The target is a DUF427 domain-containing protein from the leotiomyceta fungi, and the sequence used here may cover only one domain. Its binding site consists mostly of loops, with aromatic side chains supplied by both loops and strands.

Target sequence: MQKITGMFHHHHDKDKSGSSHHATASINGTNIADANSYEFVEGTIYFPLSSLKDAESLLVPSNKQYTCPWKGESQYYDLQVGGQTYKDAAWAYPTPLAKAAHIKDHIAFDRSIVKTEKH

Starting design, a 66-residue minibinder with three helices: EEEELPPPPDEAEGEAAAYKGKGEPALRRFLALLARNIRISRRKGLTDEEILKLSSIRIRRFLRAQ

Predicted starting complex, target first:
């Protein structure tokens, strides 16, 4: 560990638990999201929409319907990456209920298709 | 074959199956879905109004699928 300790607490400052909340997502080696903040809900990373690379090309709304009993109505998306389309590989809650307000403007990925990591 | 599977919260596979088909078997599967979701909503502390809103969405989808 080479980081100068700066401070007292340099290490818990360096930890991802503290300030960084850094997370990435990739599919077949292509990075599609890189976030310096995220939400972690039910074991799933929710990335800010602003952290997506080329969201307009990446996301295609799909007609898959799911209503979560506490987050509300979902919106599913196909992902378009590298000339491939990955069906229903992402979802968001554009109008979340109150207990899920923190994931408004966030998106989650199907981990069987997208590799997500917290750093 | 779908009975008693505990689907992941954000995966829609079981929900889509609950709207499939017609008649009494489809109604039974839908009612099981509805009951499970209401129980989860109550456990999470949703208000009756929120539960009614979500349940209305599910009922509308079921009725349209018939």
């Amino acid at each position: 560990m080479q980081k100068i300790t700066g401070m007292f607490h340099h290490h818990h400052d360096k930890d991802k638990s503290g300030s960084s909340h850094h997370a990435t997502a990739s599919i077949n080696g292509t990075n599609i999201a890189d976030a310096n903040s995220y939400e972690f809900v039910e074991g799933t990373i929710y990335f800010p929409l602003s952290s997506l690379k080329d969201a307009e090309s990446l996301l295609v709304p799909s007609n898959k319907q799911y209503t979560c009993p506490w987050k509300g109505e979902s919106q599913y998306y196909d992902l378009q990456v590298g000339g491939q389309t990955y069906k229903d590989a992402a979802w968001a809650y554009p109008t979340p209920l109150a207990k899920a307000a923190h994931i408004k403007d966030h998106i989650a990925f199907d981990r069987s298709i997208v590799k997500t990591e917290k750093h | 074959e779908e009975e008693e599977l505990p689907p992941p919260p954000d995966e829609a596979e079981g929900e889509a199956a609950a709207y499939k088909g017609k008649g009494e078997p489809a109604l039974r599967r839908f009612l099981a879905l509805l009951a499970r979701n209401i129980r989860i909503s109550r456990r999470k502390g949703l208000t009756d109004e929120e539960i009614l809103k979500l349940s209305s969405i599910r009922i509308r989808r079921f009725l349209r699928a018939q």

At the start, the binder's first helix meets target Tyr66 and nearby aromatic residues, its second covers target Pro69 and Trp70, and its third reaches target Gln65, Thr67 and Glu73. All structures and outcomes described here are computational predictions about this interface, not measurements.

## Candidate 1: Ala12 to glutamate

With glutamate in place of Ala12, the binder's predicted affinity for the target falls. The alanine, in the first helix, only grazes target Lys64, and the glutamate only grazes target Tyr66. The binder shifts, and its Asp10 loses a hydrogen bond to target Tyr46 and a salt bridge to target Lys71. The added charge may sit poorly in an already acidic stretch.

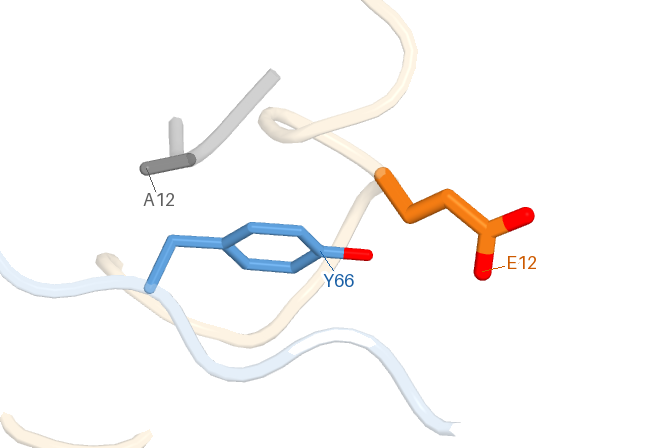
Glutamate (orange) in place of binder Ala12 (gray) is shown with target Tyr66 (blue), the old binder laid onto the new pose. Only one of the repeated predictions is pictured each time, with dashes for its possible hydrogen bonds; the discussion ignores those that don't recur across predictions.

## Candidate 2: Lys44 to arginine

Arginine in place of Lys44 is predicted to leave the binder far less able to bind. The lysine, in the second helix, lies against target Trp70, whereas the variant cannot be placed reliably on the target. Lysine's slender chain may fit beside the ring in a way that arginine's broad tip does not.

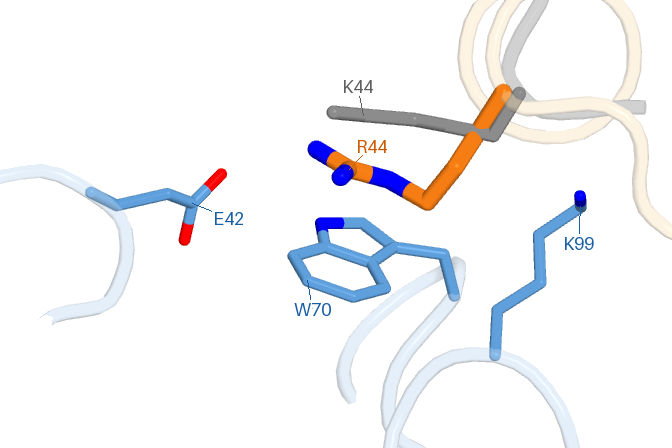
Arginine in place of binder Lys44 is laid onto the earlier pose, with target Glu42, Trp70 and Lys99.

## Candidate 3: Leu54 to valine

One would expect valine in place of Leu54 to give tighter binding than the starting design. From the third helix, leucine touches target Thr67, Pro69 and Leu97, while valine keeps only Thr67. The binder shifts, bringing its Glu4 against target Glu42. Binder Asp10 escapes the like charge of Glu42 but gives up its bonds to target Tyr46 and Lys71. The smaller side chain may let the whole binder settle better, and Val54 is carried forward.

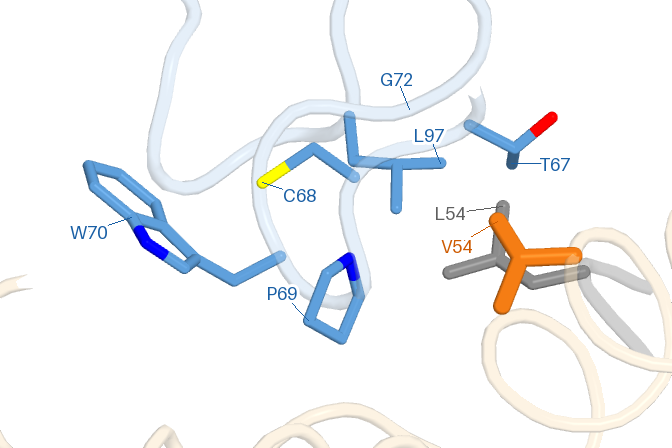
Valine in place of binder Leu54 is shown with target Thr67, Pro69, Trp70 and Leu97.

## Candidate 4: Lys44 to aspartate

The binder with aspartate in place of Lys44 is expected to bind far less avidly than the best design so far. It adopts a different pose, in which position 44 leaves target Trp70 for a salt bridge with target Arg111 and hydrogen bonds with target Thr116 and Lys118. New polar contacts need not make up for losing the original arrangement.

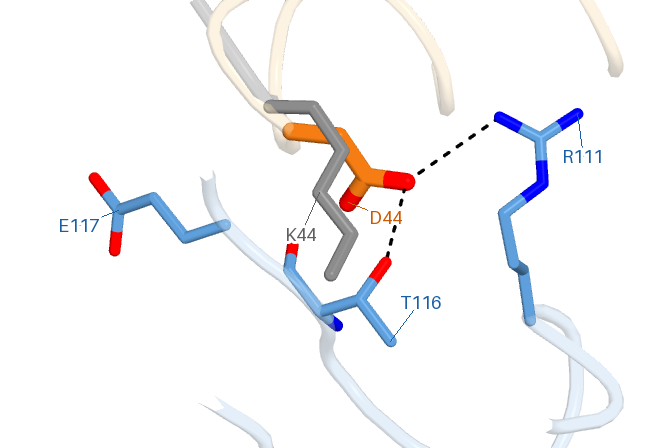
Aspartate in place of binder Lys44 is shown with target Arg111, Thr116 and Glu117, the old binder laid onto the new pose.

## Candidate 5: Ile40 to valine

With valine in place of Ile40, computed affinity drops. Both side chains rest on target Pro69 from the second helix, but the pose moves and binder Glu4 loses touch with target Glu42. Isoleucine's extra carbon may help hold the binder in position.

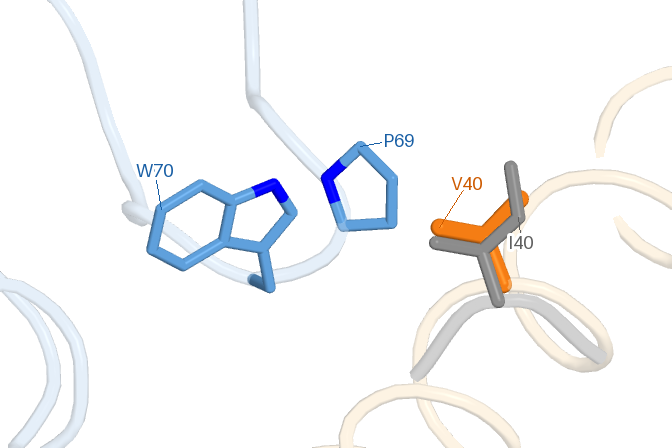
Valine in place of binder Ile40 is shown with target Pro69 and Trp70.

## Candidate 6: Ser41 to alanine

Alanine in place of Ser41 is predicted to leave the binder less able to bind. This second-helix serine hydrogen-bonds to the backbone of target Pro69. Alanine has no hydroxyl and merely brushes the proline, so the missing bond is the likely cost.

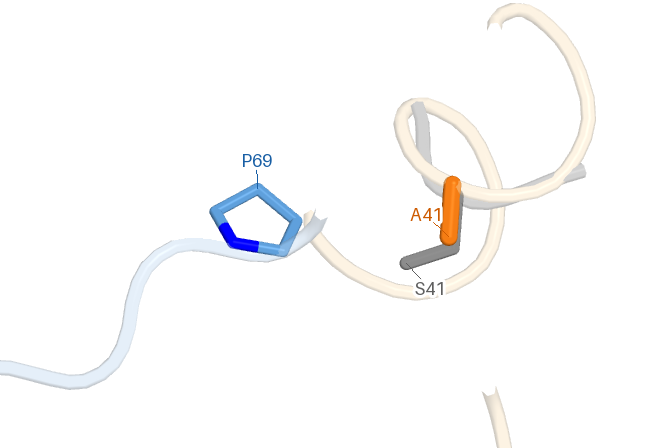
Alanine in place of binder Ser41 is shown with target Pro69.

## Candidate 7: Arg61 to phenylalanine

One would expect phenylalanine in place of Arg61 to give far weaker binding than the best design so far. From the third helix, arginine hydrogen-bonds to target Gln65 and Thr67 and forms a salt bridge with target Glu73. A nonpolar ring offers none of these, which may be why no dependable pose emerges.

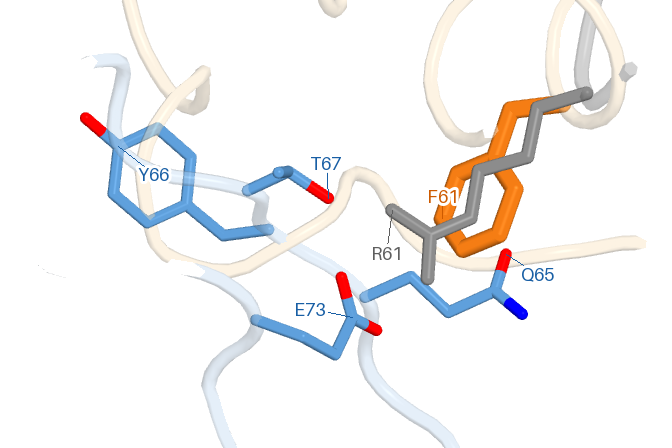
Phenylalanine in place of binder Arg61 is laid onto the earlier pose, with target Gln65, Tyr66, Thr67 and Glu73.

## Candidate 8: Leu5 to aspartate

The binder with aspartate in place of Leu5 is expected to bind less avidly. Leucine, in the opening loop, sits against target Pro69 and has a backbone hydrogen bond with target Glu42. Aspartate makes no lasting contact, and binder Glu4 also leaves Glu42. Lost nonpolar contact and charge repulsion may both contribute.

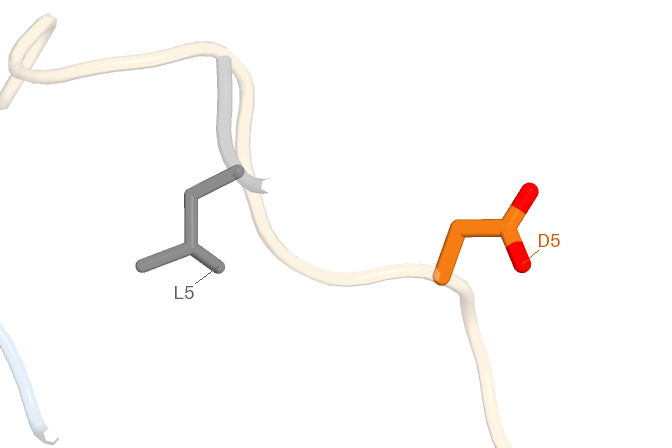
Aspartate in place of binder Leu5 is shown with the old binder laid onto the new pose.

## Candidate 9: Ile40 to lysine

With lysine in place of Ile40, modelled affinity falls. Lysine still touches target Pro69, and binder Ala12 gains contact with target Tyr76, but binder Glu4 again parts from target Glu42. Together with the valine result, this suggests that side-chain shape matters here, beyond simply reaching the proline.

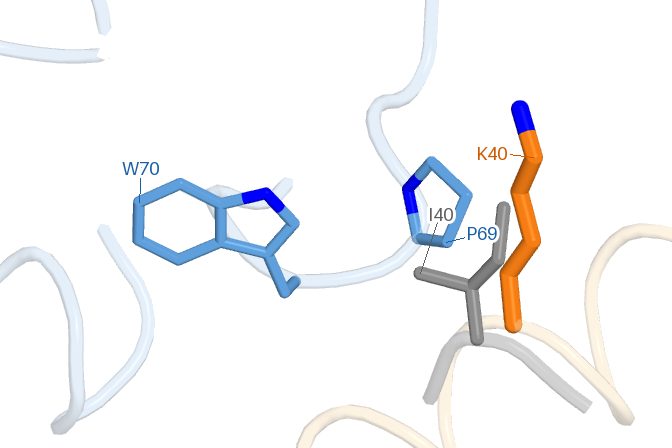
Lysine in place of binder Ile40 is shown with target Pro69 and Trp70.

## Candidate 10: Pro25 to alanine

Alanine in place of Pro25 is predicted to leave the binder better able to bind. Neither residue keeps a contact with the target, so contacts do not explain the gain. Alanine may steady the second helix, where this position lies. Ala25 joins Val54 in the best design so far.

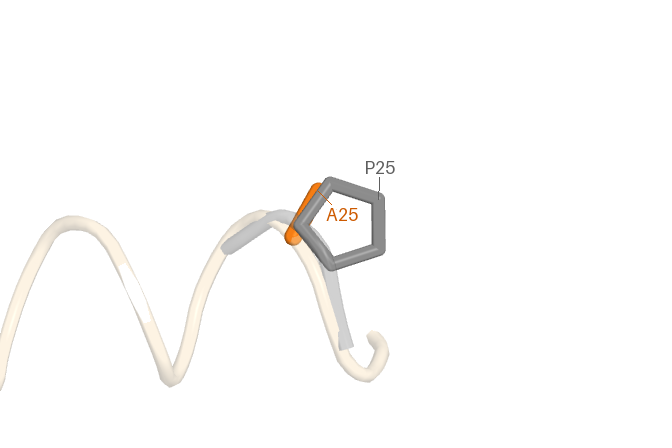
Alanine is shown in place of binder Pro25.

## Candidate 11: Leu46 to phenylalanine

One would expect phenylalanine in place of Leu46 to weaken binding greatly. Leucine, in the loop between the second and third helices, nestles against target Trp70 and Leu97. The variant has no trustworthy placement, perhaps because the rigid ring is too large for that space.

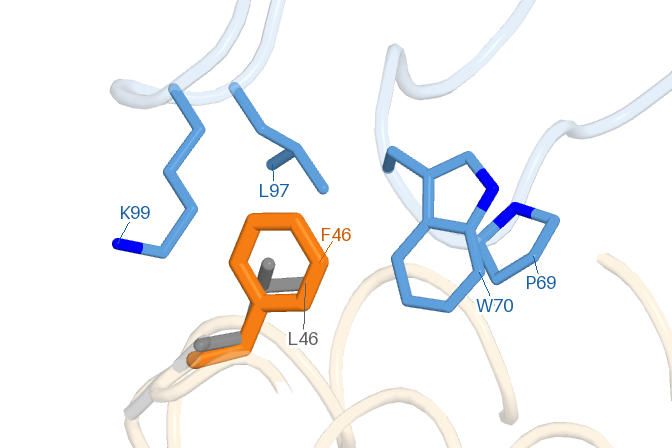
Phenylalanine in place of binder Leu46 is shown with target Pro69, Trp70, Leu97 and Lys99.

## Candidate 12: Lys44 to arginine, revisited

The binder with arginine in place of Lys44, now alongside Val54 and Ala25, is expected to bind far less avidly than the best design so far. Arginine keeps lysine's contact with target Trp70 and adds a salt bridge to target Glu42. These contacts do not account for the loss, though it agrees with the earlier arginine result.

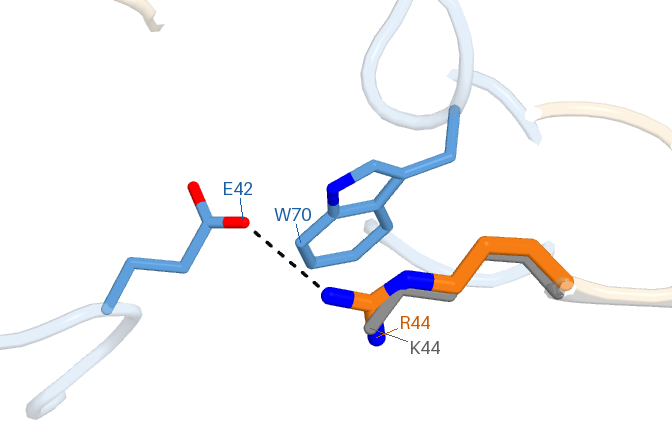
Arginine in place of binder Lys44 is shown with target Glu42 and Trp70.

## Candidate 13: Arg61 to valine

With valine in place of Arg61, predicted affinity falls sharply. Arginine lies along target Gln65, hydrogen-bonds to Thr67 and pairs with Glu73. Valine is short and uncharged, and the binder's position becomes uncertain, probably for want of those polar links.

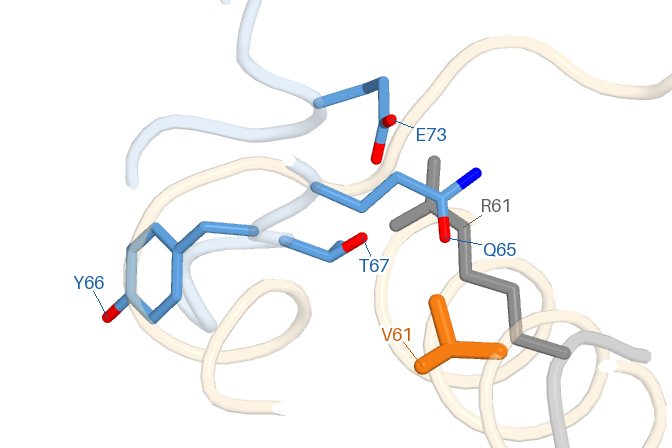
Valine in place of binder Arg61 is laid onto the earlier pose, with target Gln65, Tyr66, Thr67 and Glu73.

## Candidate 14: Glu11 to valine

Valine in place of Glu11 is predicted to leave the binder much less able to bind. Although near the like charge of target Glu42, this first-helix glutamate lies among target Tyr66, Trp91 and Tyr93, with a salt bridge to Lys71 and hydrogen bonds to Tyr76 and Tyr93. Valine retains only Trp91. The binder shifts and its Asp10 takes over the Lys71 and Tyr76 links, apparently without making up the loss.

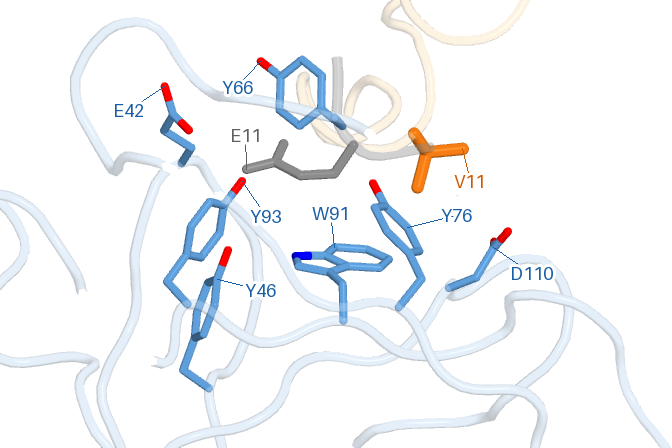
Valine in place of binder Glu11 is shown with target Glu42, Tyr66, Tyr76, Trp91 and Tyr93.

## Candidate 15: Asp10 to asparagine

One would expect asparagine in place of Asp10 to give far weaker binding. In the best design so far, this first-helix aspartate only skims target Tyr66 and Tyr76. Asparagine holds no contact, while binder Ala12 meets target Lys64 and Tyr76, and binder Glu13 pairs with Lys64. The negative charge may matter, but the contacts leave so large a loss unexplained.

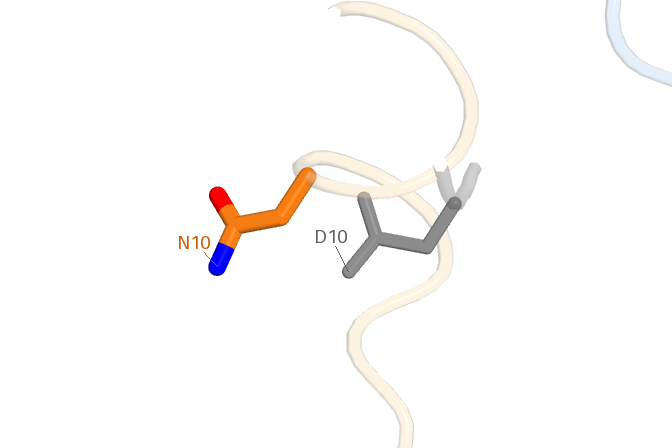
Asparagine in place of binder Asp10 is shown with the old binder laid onto the new pose.

## Candidate 16: Arg61 to serine

The binder with serine in place of Arg61 is expected to bind much less avidly. Serine scarcely reaches target Gln65, the bonds to target Thr67 and Glu73 disappear, and the pose moves. Polarity alone seems insufficient without arginine's length and charge.

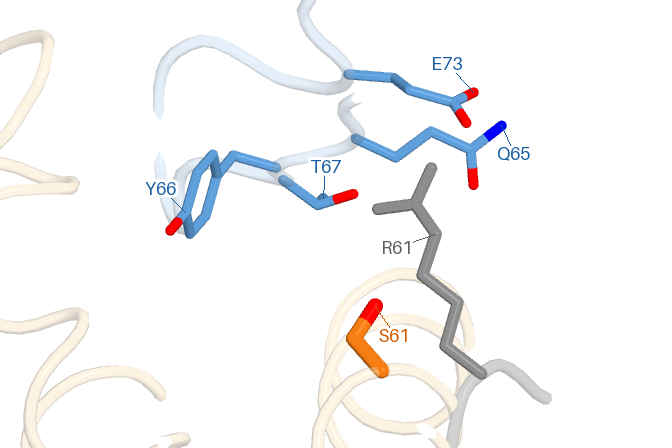
Serine in place of binder Arg61 is shown with target Gln65, Tyr66, Thr67 and Glu73.

## Candidate 17: Arg58 to tyrosine

With tyrosine in place of Arg58, computed affinity rises. From the third helix, both residues press against target Thr67 and hydrogen-bond to its backbone. Elsewhere, binder Pro8 gains a backbone hydrogen bond with target Tyr76. The stiffer tyrosine may provide the same local contacts with less loss of freedom, and Tyr58 is kept.

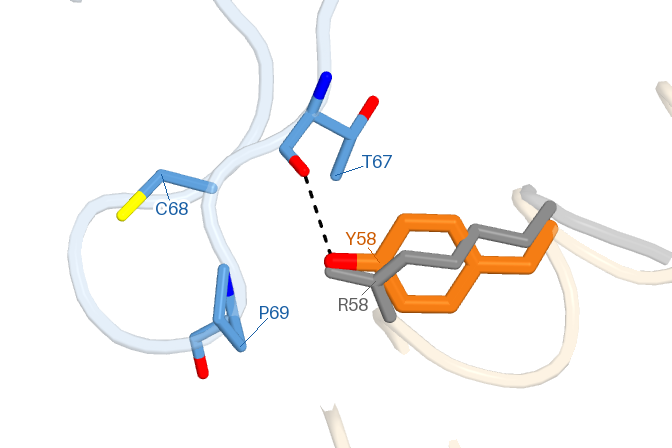
Tyrosine in place of binder Arg58 is shown with target Thr67, Cys68 and Pro69.

## Candidate 18: Glu4 to arginine

Arginine in place of Glu4 is predicted to leave the binder far less able to bind. The glutamate, in the opening loop, rests against target Glu42, yet the oppositely charged arginine finds no stable partner. Binder Leu5 also loses target Glu42 and Pro69, and binder Pro8 loses target Tyr66, suggesting that the whole segment is disturbed.

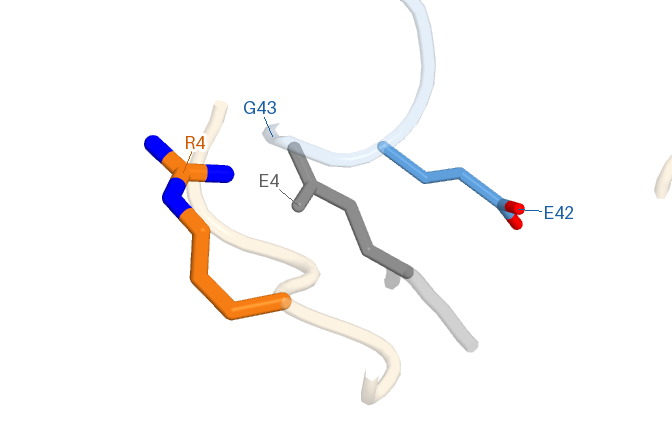
Arginine in place of binder Glu4 is shown with target Glu42 and Gly43.

## The resulting design and what the target wants

The best design overall has valine in place of Leu54, alanine in place of Pro25 and tyrosine in place of Arg58. It is predicted to bind far better than the start, and its interface is modelled with confidence.

Final sequence: EEEELPPPPDEAEGEAAAYKGKGEAALRRFLALLARNIRISRRKGLTDEEILKVSSIYIRRFLRAQ

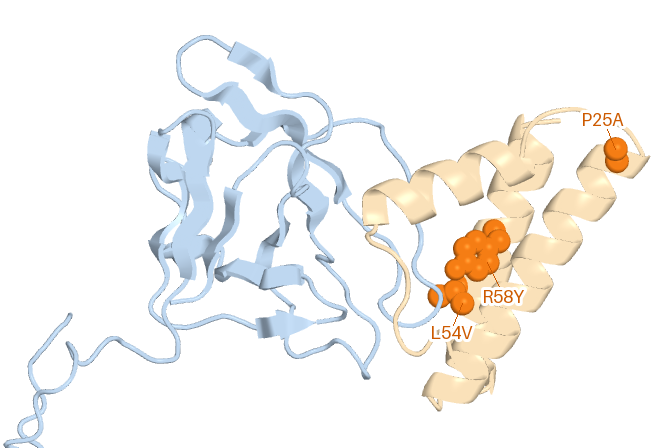
The final complex shows the target in pale blue and the binder in pale orange, with side chains that differ from the start as orange spheres.

The predictions favor a binder that surrounds the target loop from Gln65 to Glu73. On the polar side, they favor long, positive Arg61 to reach target Thr67 and Glu73, with the hydroxyls of binder Ser41 and Tyr58 bonding to the loop's backbone. Around target Pro69 and Trp70, they favor the aliphatic chains of binder Leu5, Ile40, Lys44 and Leu46. Near the target's aromatic residues, they prefer acidic Asp10 and Glu11 followed by small Ala12. Elsewhere in the binder, they favor compact Val54, helix-friendly Ala25 and keeping Glu4.

The changes to avoid, by these predictions, are shorter uncharged residues at binder position 61, arginine or aspartate at 44, a bulky ring at 46, and loss of the acids at 4, 10 or 11. A new salt bridge is no guarantee of improvement, so each change is best judged by how the whole binder sits afterward.